The starting design is a 65-residue minibinder that lays two helices against a patch of helix and loop on its target, D,D-heptose 1,7-bisphosphate phosphatase from Bacteroidota.

Target: MLNLAEIRRDWTLFLDRDGVINIEKEADYIYHPGEFVLYDGVLDALEILKTRFGRIVMVTNQRGIAKGLMTEKDLHDIHDHMLELFSSRGVVIDEIYFNSSLDDEHPDRKPQPGMAYKAKAAFPQIWFEKSVMVGNNLSDMLFGRNAGMHTVFLLTTSPDQPLPHPAIDLAFNDLLNFAQAIPAV

Starting design: SEEEEDKAEMERLKAKAQAALRKVIEAHARGDEELEEKYFEALVVFEKKKKEVYERRQARKARQQ

The predicted pose of the binder on its target:
Amino acid sequence: MLNLAEIRRDWTLFLDRDGVINIEKEADYIYHPGEFVLYDGVLDALEILKTRFGRIVMVTNQRGIAKGLMTEKDLHDIHDHMLELFSSRGVVIDEIYFNSSLDDEHPDRKPQPGMAYKAKAAFPQIWFEKSVMVGNNLSDMLFGRNAGMHTVFLLTTSPDQPLPHPAIDLAFNDLLNFAQAIPAV
Amino acid sequence: SEEEEDKAEMERLKAKAQAALRKVIEAHARGDEELEEKYFEALVVFEKKKKEVYERRQARKARQQ
Repeated sequence: MLNLAEIRRDWTLFLDRDGVINIEKEADYIYHPGEFVLYDGVLDALEILKTRFGRIVMVTNQRGIAKGLMTEKDLHDIHDHMLELFSSRGVVIDEIYFNSSLDDEHPDRKPQPGMAYKAKAAFPQIWFEKSVMVGNNLSDMLFGRNAGMHTVFLLTTSPDQPLPHPAIDLAFNDLLNFAQAIPAV
Repeated sequence: SEEEEDKAEMERLKAKAQAALRKVIEAHARGDEELEEKYFEALVVFEKKKKEVYERRQARKARQQ
């Protein structure tokens, strides 16, 4: 399904945040910049990925906002901190989309593909069949399938995910292993 | 105020964008390419307007600091 050698600069990378970029808090949320801790190798991975893909977009479910446990301001503060860390390695994220709704039918809540269509509306060069969704949860994989993207599963938080799975094209231990598997062109 | 008008405009645009987005997703799921494209074009218009309102609000806040 996904051939990594076909990835070019007209391809778009869609990234989940929690469990891909930053370490998750068990049964809880990241509320402040001080709690935001990158997995080892994430910055190295992003340095590689910025040379493989022409666009990097982040798509994240943020239920803590709907539950009243944090505000959109808190999320923006966390994301400002994250982007500063990326900037230290010359990495730029083209846009961050988030969903704060608890409604399972909300179009922006993964696995619904709403955030993918919002990205395509903002970046008309996006072709879903030339896009990869990277996540650590089956809802991320179903998000990718529902939008018509390729899917990559990271084993960061679910090391026992049964494979093969119809929603998963490829699986890697972490983001760096995925990035290193993509041939340079 | 300009800020209150922009907040109200943003809420109207969010509702319109969300409605268009639901239609895109529904049409895509049915394989109705013609309707999907129609509603996607509407989504593009509303998302662009949301961005313009957002940028206007941010510029206003920066001038007030």

The binder's first helix runs from the loop around target P107 to target Y117, while the second covers target Y117, K120 and A121. No experiment stands behind these structures or binding outcomes; all are computed predictions. Each candidate makes one edit to the incumbent, the best design so far.

Problem: Binder K50, on the second helix, sits near target K118, another positive charge. With K50M, would the binder hold the target more firmly?

Solution: No, far less firmly, by prediction, and the starting design stays. The candidate has no reliable bound position. Removing a like charge ought to ease repulsion, so the contacts do not explain this loss.

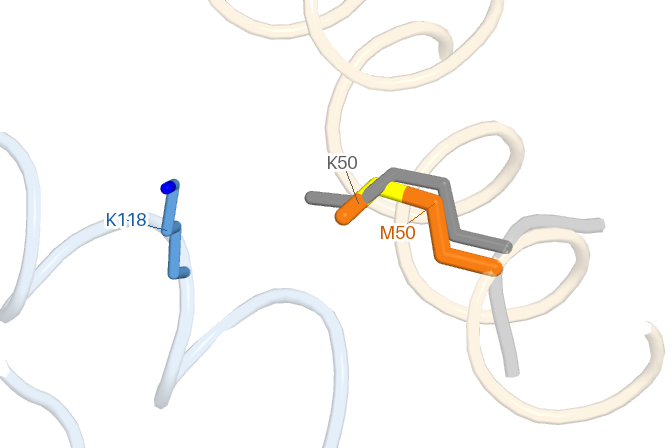
K50M is laid onto the earlier pose beside target K118, with the old side chain gray, the new one orange and the target blue. Dashes in these pictures mark polar contacts in a single prediction; some don't hold up in repeat predictions, and the text doesn't count them.

Problem: On the first helix, binder Q18 hydrogen-bonds to target H106 and rests against P107. How does Q18L fare compared with the incumbent?

Solution: It is predicted to fare better and becomes the incumbent. L18 gives up the hydrogen bond but stays against target P107. A nonpolar side chain probably suits the proline ring, and a hydrogen bond that competes with water may be worth little.

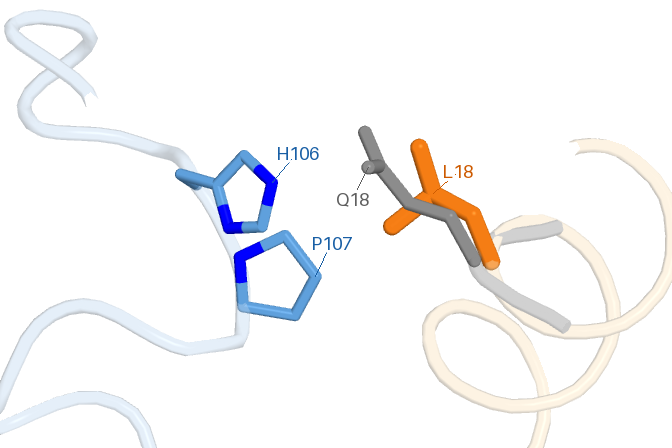
Q18L is shown with target H106 and P107.

Problem: Binder I25, on the first helix, nestles among target P107, P113 and Y117. How does I25M rate as a change to binding?

Solution: Very harmful, the prediction says, so I25 stays. M25 reaches the same target residues, so its partners alone do not explain the drop. Perhaps stiff, branched isoleucine fills this space more snugly than flexible methionine.

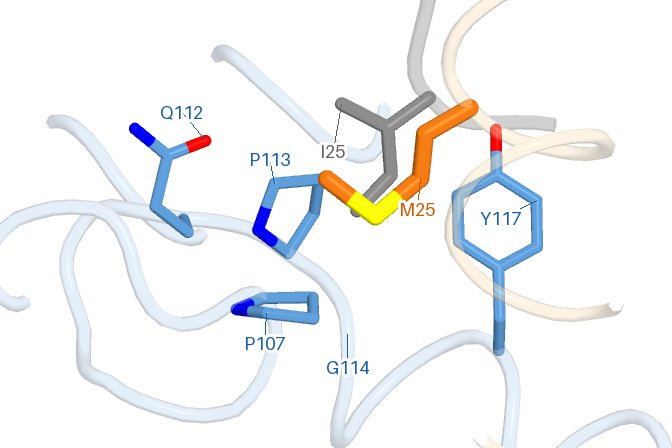
I25M appears among target P107, P113 and Y117.

Problem: Binder L21, on the first helix, lies against target P107, G114 and Y117. Does L21Q do anything to binding at all?

Solution: Yes, it greatly weakens predicted binding and is dropped. The binder can no longer be placed with confidence. Glutamine likely brings a polar amide into a spot where it would shed water without finding good hydrogen-bond partners.

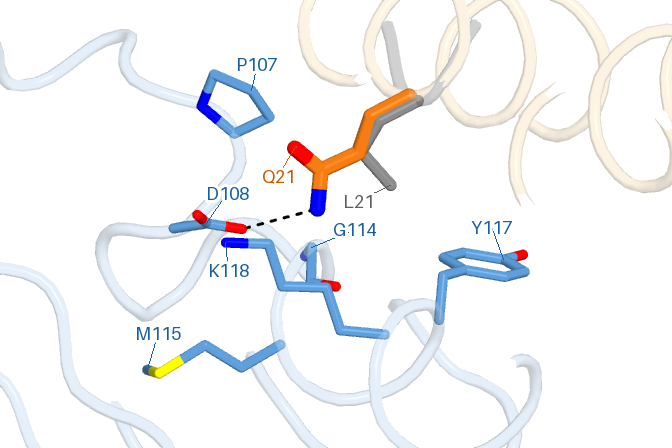
L21Q is shown near target P107, G114, Y117 and K118.

Problem: L21F puts an aromatic ring where the same leucine meets target P107, G114 and Y117. Would the binder grip more tightly?

Solution: No, its modelled grip is far looser, and L21 remains. No dependable arrangement of the complex emerges. Being nonpolar is apparently not enough: glycine lets the leucine approach the target's backbone, where a rigid ring may not fit.

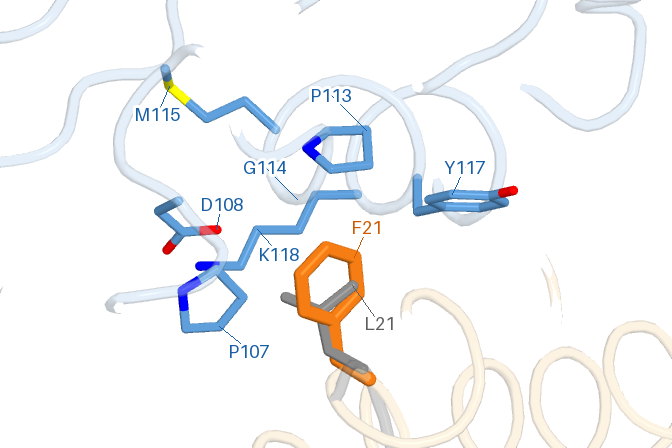
L21F is overlaid on the earlier pose by target P107, G114 and Y117.

Problem: Binder E47, on the second helix, only grazes target K118 and A121. How does E47L compare with the incumbent?

Solution: It fares far worse in the prediction and is set aside. Its placement on the target is uncertain. Such light contact hardly explains the loss, though glutamate may attract target K118 from a distance or offset the charge of binder K50.

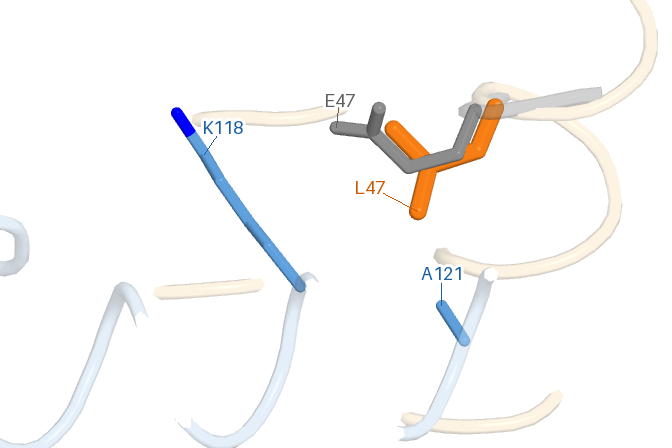
E47L is laid onto the earlier pose near target K118 and A121.

Problem: Binder L18 leans on target P107. How should L18G, which removes the side chain, be rated?

Solution: Harmful to predicted binding, so L18 is kept. G18 makes no lasting contact with the target. The cost probably comes from uncovering the proline, and glycine's flexibility may also loosen the first helix.

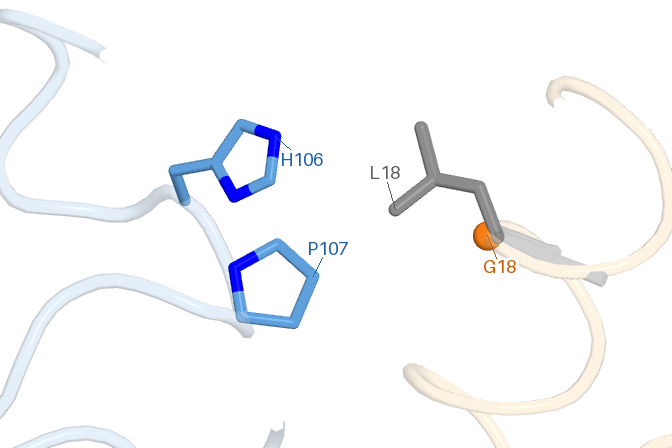
L18G is shown beside target H106 and P107.

Problem: E47D keeps the negative charge but shortens the binder side chain that brushes target K118 and A121. Does it affect binding?

Solution: Yes, computed binding is much weaker, and E47 stays. The candidate finds no convincing seat on the target. Charge alone seems insufficient; glutamate's reach, or its greater tendency to form a helix, may matter too.

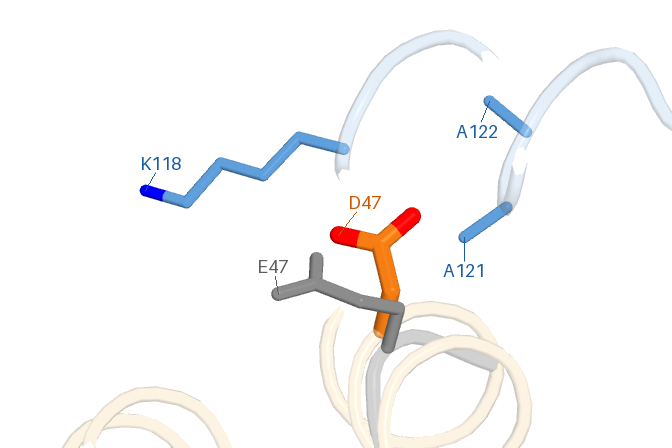
E47D is overlaid on the earlier pose with target K118, A121 and A122.

Problem: Binder F40, on the second helix, spreads across target Y117, K120 and A121. Would F40V give a firmer hold?

Solution: No, a far weaker one is predicted, and the incumbent stands. V40 touches only target Y117, and binder L21 and I25 both lose their packing against that tyrosine. The phenylalanine therefore seems to help seat the first helix as well as its own.

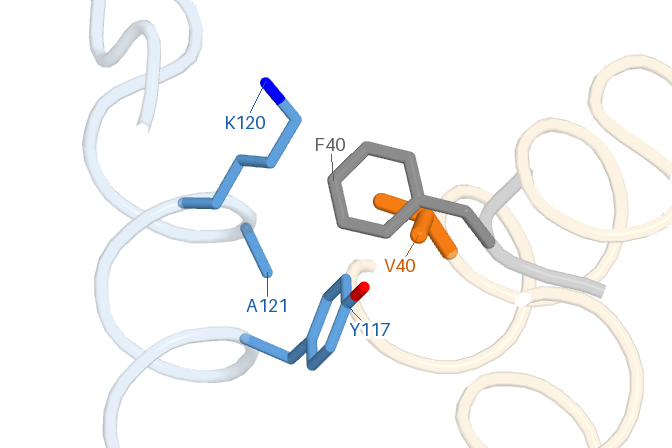
F40V appears with target Y117, K120 and A121.

Problem: Binder V44, on the second helix, sits against target A121. How does V44A fare?

Solution: About equally, by prediction, so the incumbent keeps V44. A44 only skims target A121. Since thinning this contact makes little difference, the valine probably contributes little to the interface.

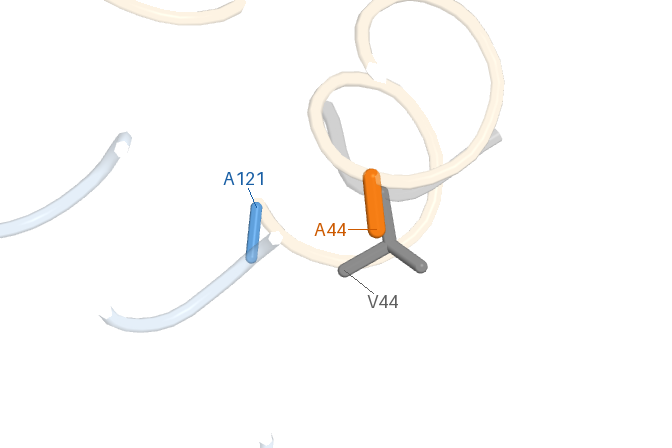
V44A is shown next to target A121.

Problem: Binder E47 lies just within reach of target K118 and A121. How does the bulkier E47Y rate?

Solution: Very harmful, as computed, and it is not carried forward. There is no trustworthy pose from which to read new contacts. Leucine, aspartate and tyrosine all do poorly here, suggesting that the position needs glutamate's charge and length together.

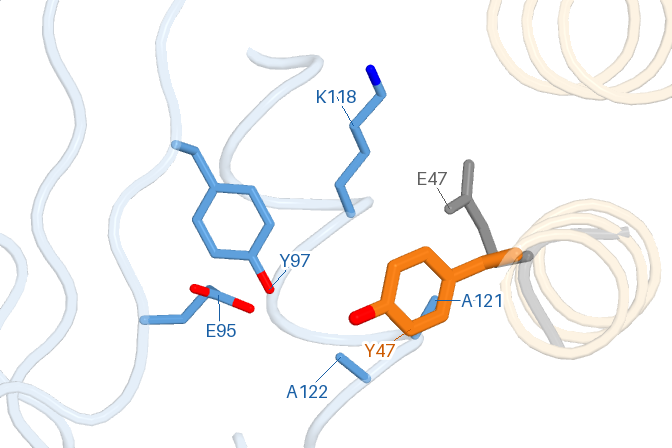
E47Y is laid onto the earlier pose among target E95, Y97, K118 and A121.

Problem: F40W enlarges the binder ring that covers target Y117, K120 and A121. Does that change binding?

Solution: Yes, it sharply weakens modelled binding, so F40 remains. How the candidate would sit is unclear. Tryptophan is still aromatic, but its fused rings may be too broad for the space phenylalanine occupies.

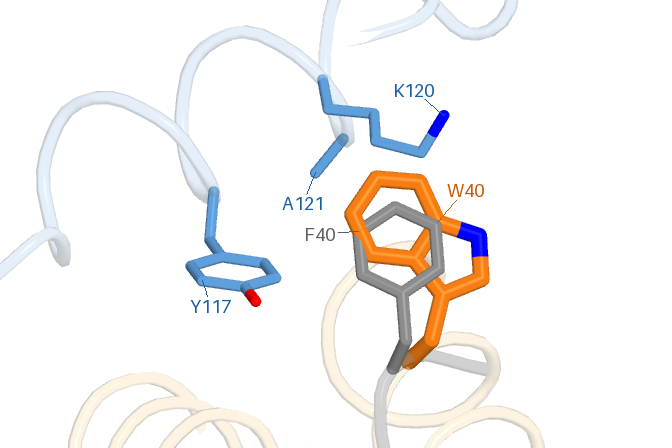
F40W is shown against target Y117, K120 and A121.

Problem: F40N offers a small polar side chain in place of the ring against target Y117, K120 and A121. Would the binder hold on more firmly?

Solution: No, it is expected to hold far less firmly, and the edit is dropped. No clear binding position results. Asparagine probably cannot cover the nonpolar surface formed by the target's tyrosine ring, lysine stem and alanine methyl group.

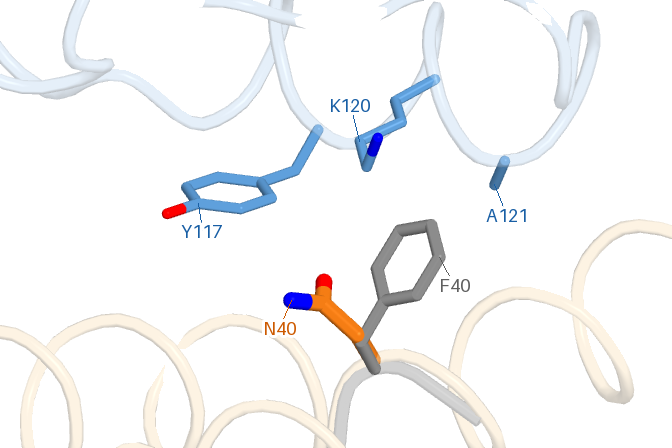
F40N is overlaid on the earlier pose beside target Y117, K120 and A121.

Problem: Binder L43, on the second helix, contacts target Y117 and A121. How does L43F fare against the incumbent?

Solution: It fares better in the prediction and becomes the incumbent, carrying Q18L with it. F43 keeps the leucine's partners and also reaches target K118. The larger ring likely fills spare room along the hydrocarbon part of that lysine.

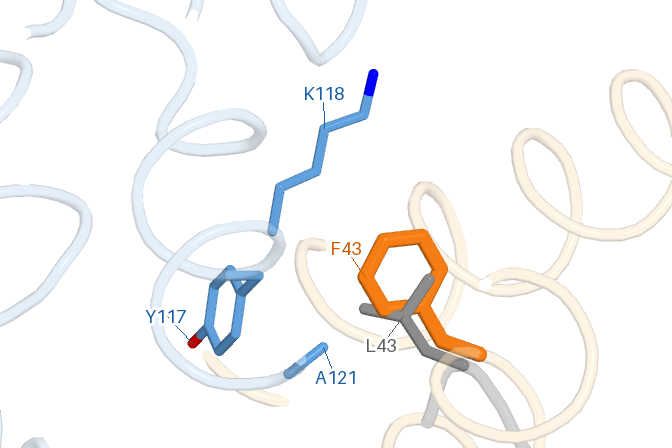
L43F appears with target Y117, K118 and A121.

Problem: Binder L21 still meets target P107, G114 and Y117. How does the shorter side chain of L21V rate?

Solution: Very harmful to predicted binding, so the incumbent is unchanged. V21 touches target P107 and Y117 but misses G114, and binder H28 loses the hydrogen bond it makes in the incumbent to the backbone of target N146. Valine seems too short, and the helix may shift in response.

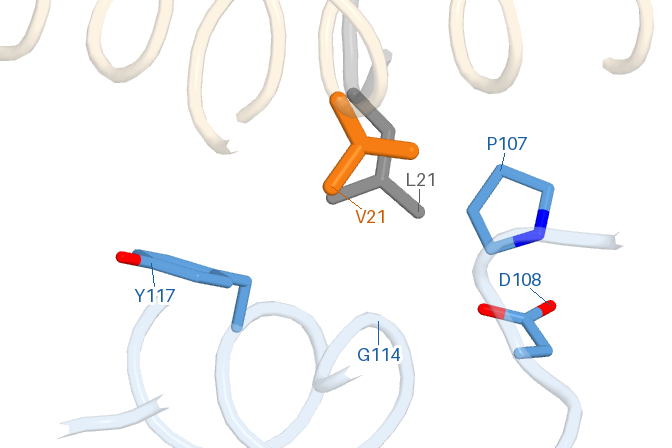
L21V is shown with target P107, D108, G114 and Y117.

Problem: L21Y replaces the binder leucine at target P107, G114 and Y117 with a hydroxyl-bearing ring. Does it make any difference to binding?

Solution: Yes, computed binding falls steeply, and L21 stays. The candidate settles into no reliable orientation. As with phenylalanine, crowding is a plausible cause, and burying the hydroxyl could add to the cost.

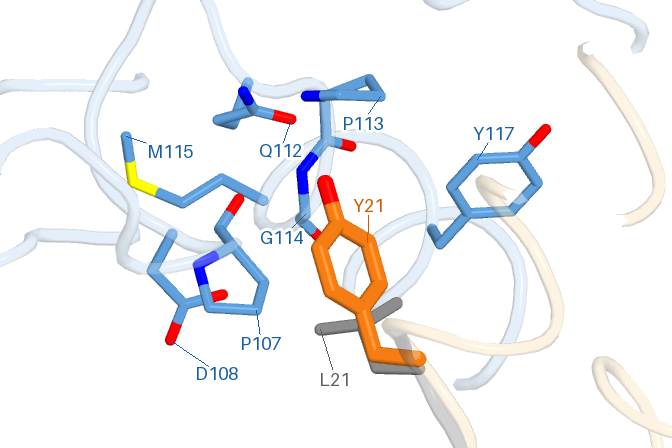
L21Y is laid onto the earlier pose near target P107, P113, G114 and Y117.

Problem: L21N sets an amide of roughly leucine's shape where the binder meets target P107, G114 and Y117. Would the hold be firmer?

Solution: No, the predicted hold is far weaker, and the incumbent remains. The bound arrangement is again uncertain. Together with the glutamine result, this suggests that a similar size is not enough when the side chain is polar.

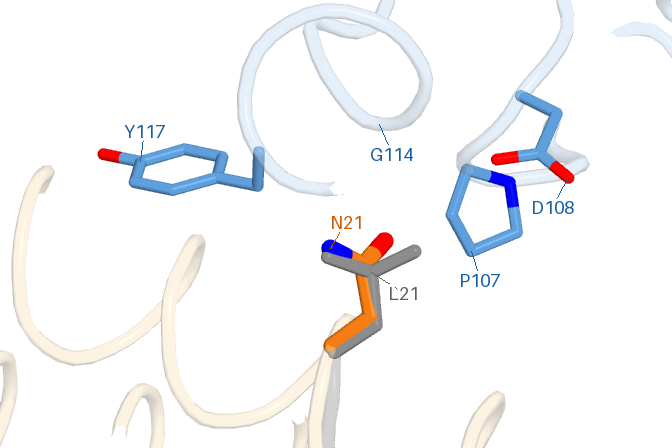
L21N is overlaid on the earlier pose with target P107, D108, G114 and Y117.

The best design overall carries Q18L and L43F. It is predicted to bind far better than the starting design, and its interface is modelled with confidence.

Final design: SEEEEDKAEMERLKAKALAALRKVIEAHARGDEELEEKYFEAFVVFEKKKKEVYERRQARKARQQ

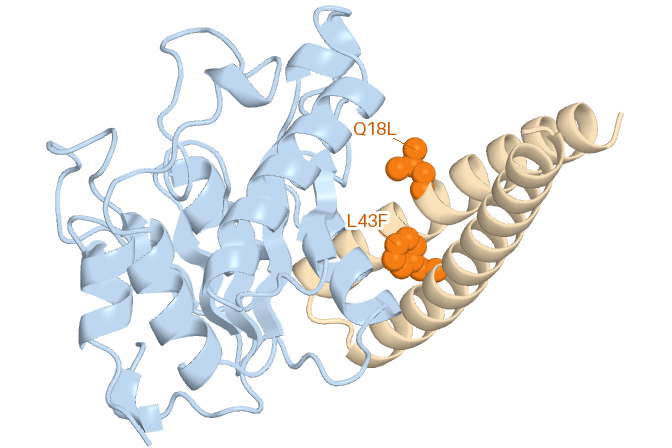
The whole final complex shows the target in pale blue and the binder in pale orange, with the side chains changed by Q18L and L43F as orange spheres.

Against this target, the predictions favor closely fitted nonpolar side chains over the surface from target P107 through Y117 to A121. Binder L21, I25 and F40 appear to carry the interface: leucine to reach target G114, branched isoleucine among the prolines and tyrosine, and phenylalanine to span target Y117, K120 and A121. Around them, leucine is favored at binder position 18 and phenylalanine at 43, while 44 accepts valine or alanine.

The final model also has hydrogen bonds from binder R22 and H28 to the target backbone at E105 and N146, respectively, and from binder E36 to target Y117, though no edit tests their worth. The predictions argue against polar, shorter or bulkier replacements at binder positions 21 and 40, methionine at 25 and glycine at 18. They also favor keeping binder E47 and K50, even though their contacts make them look dispensable.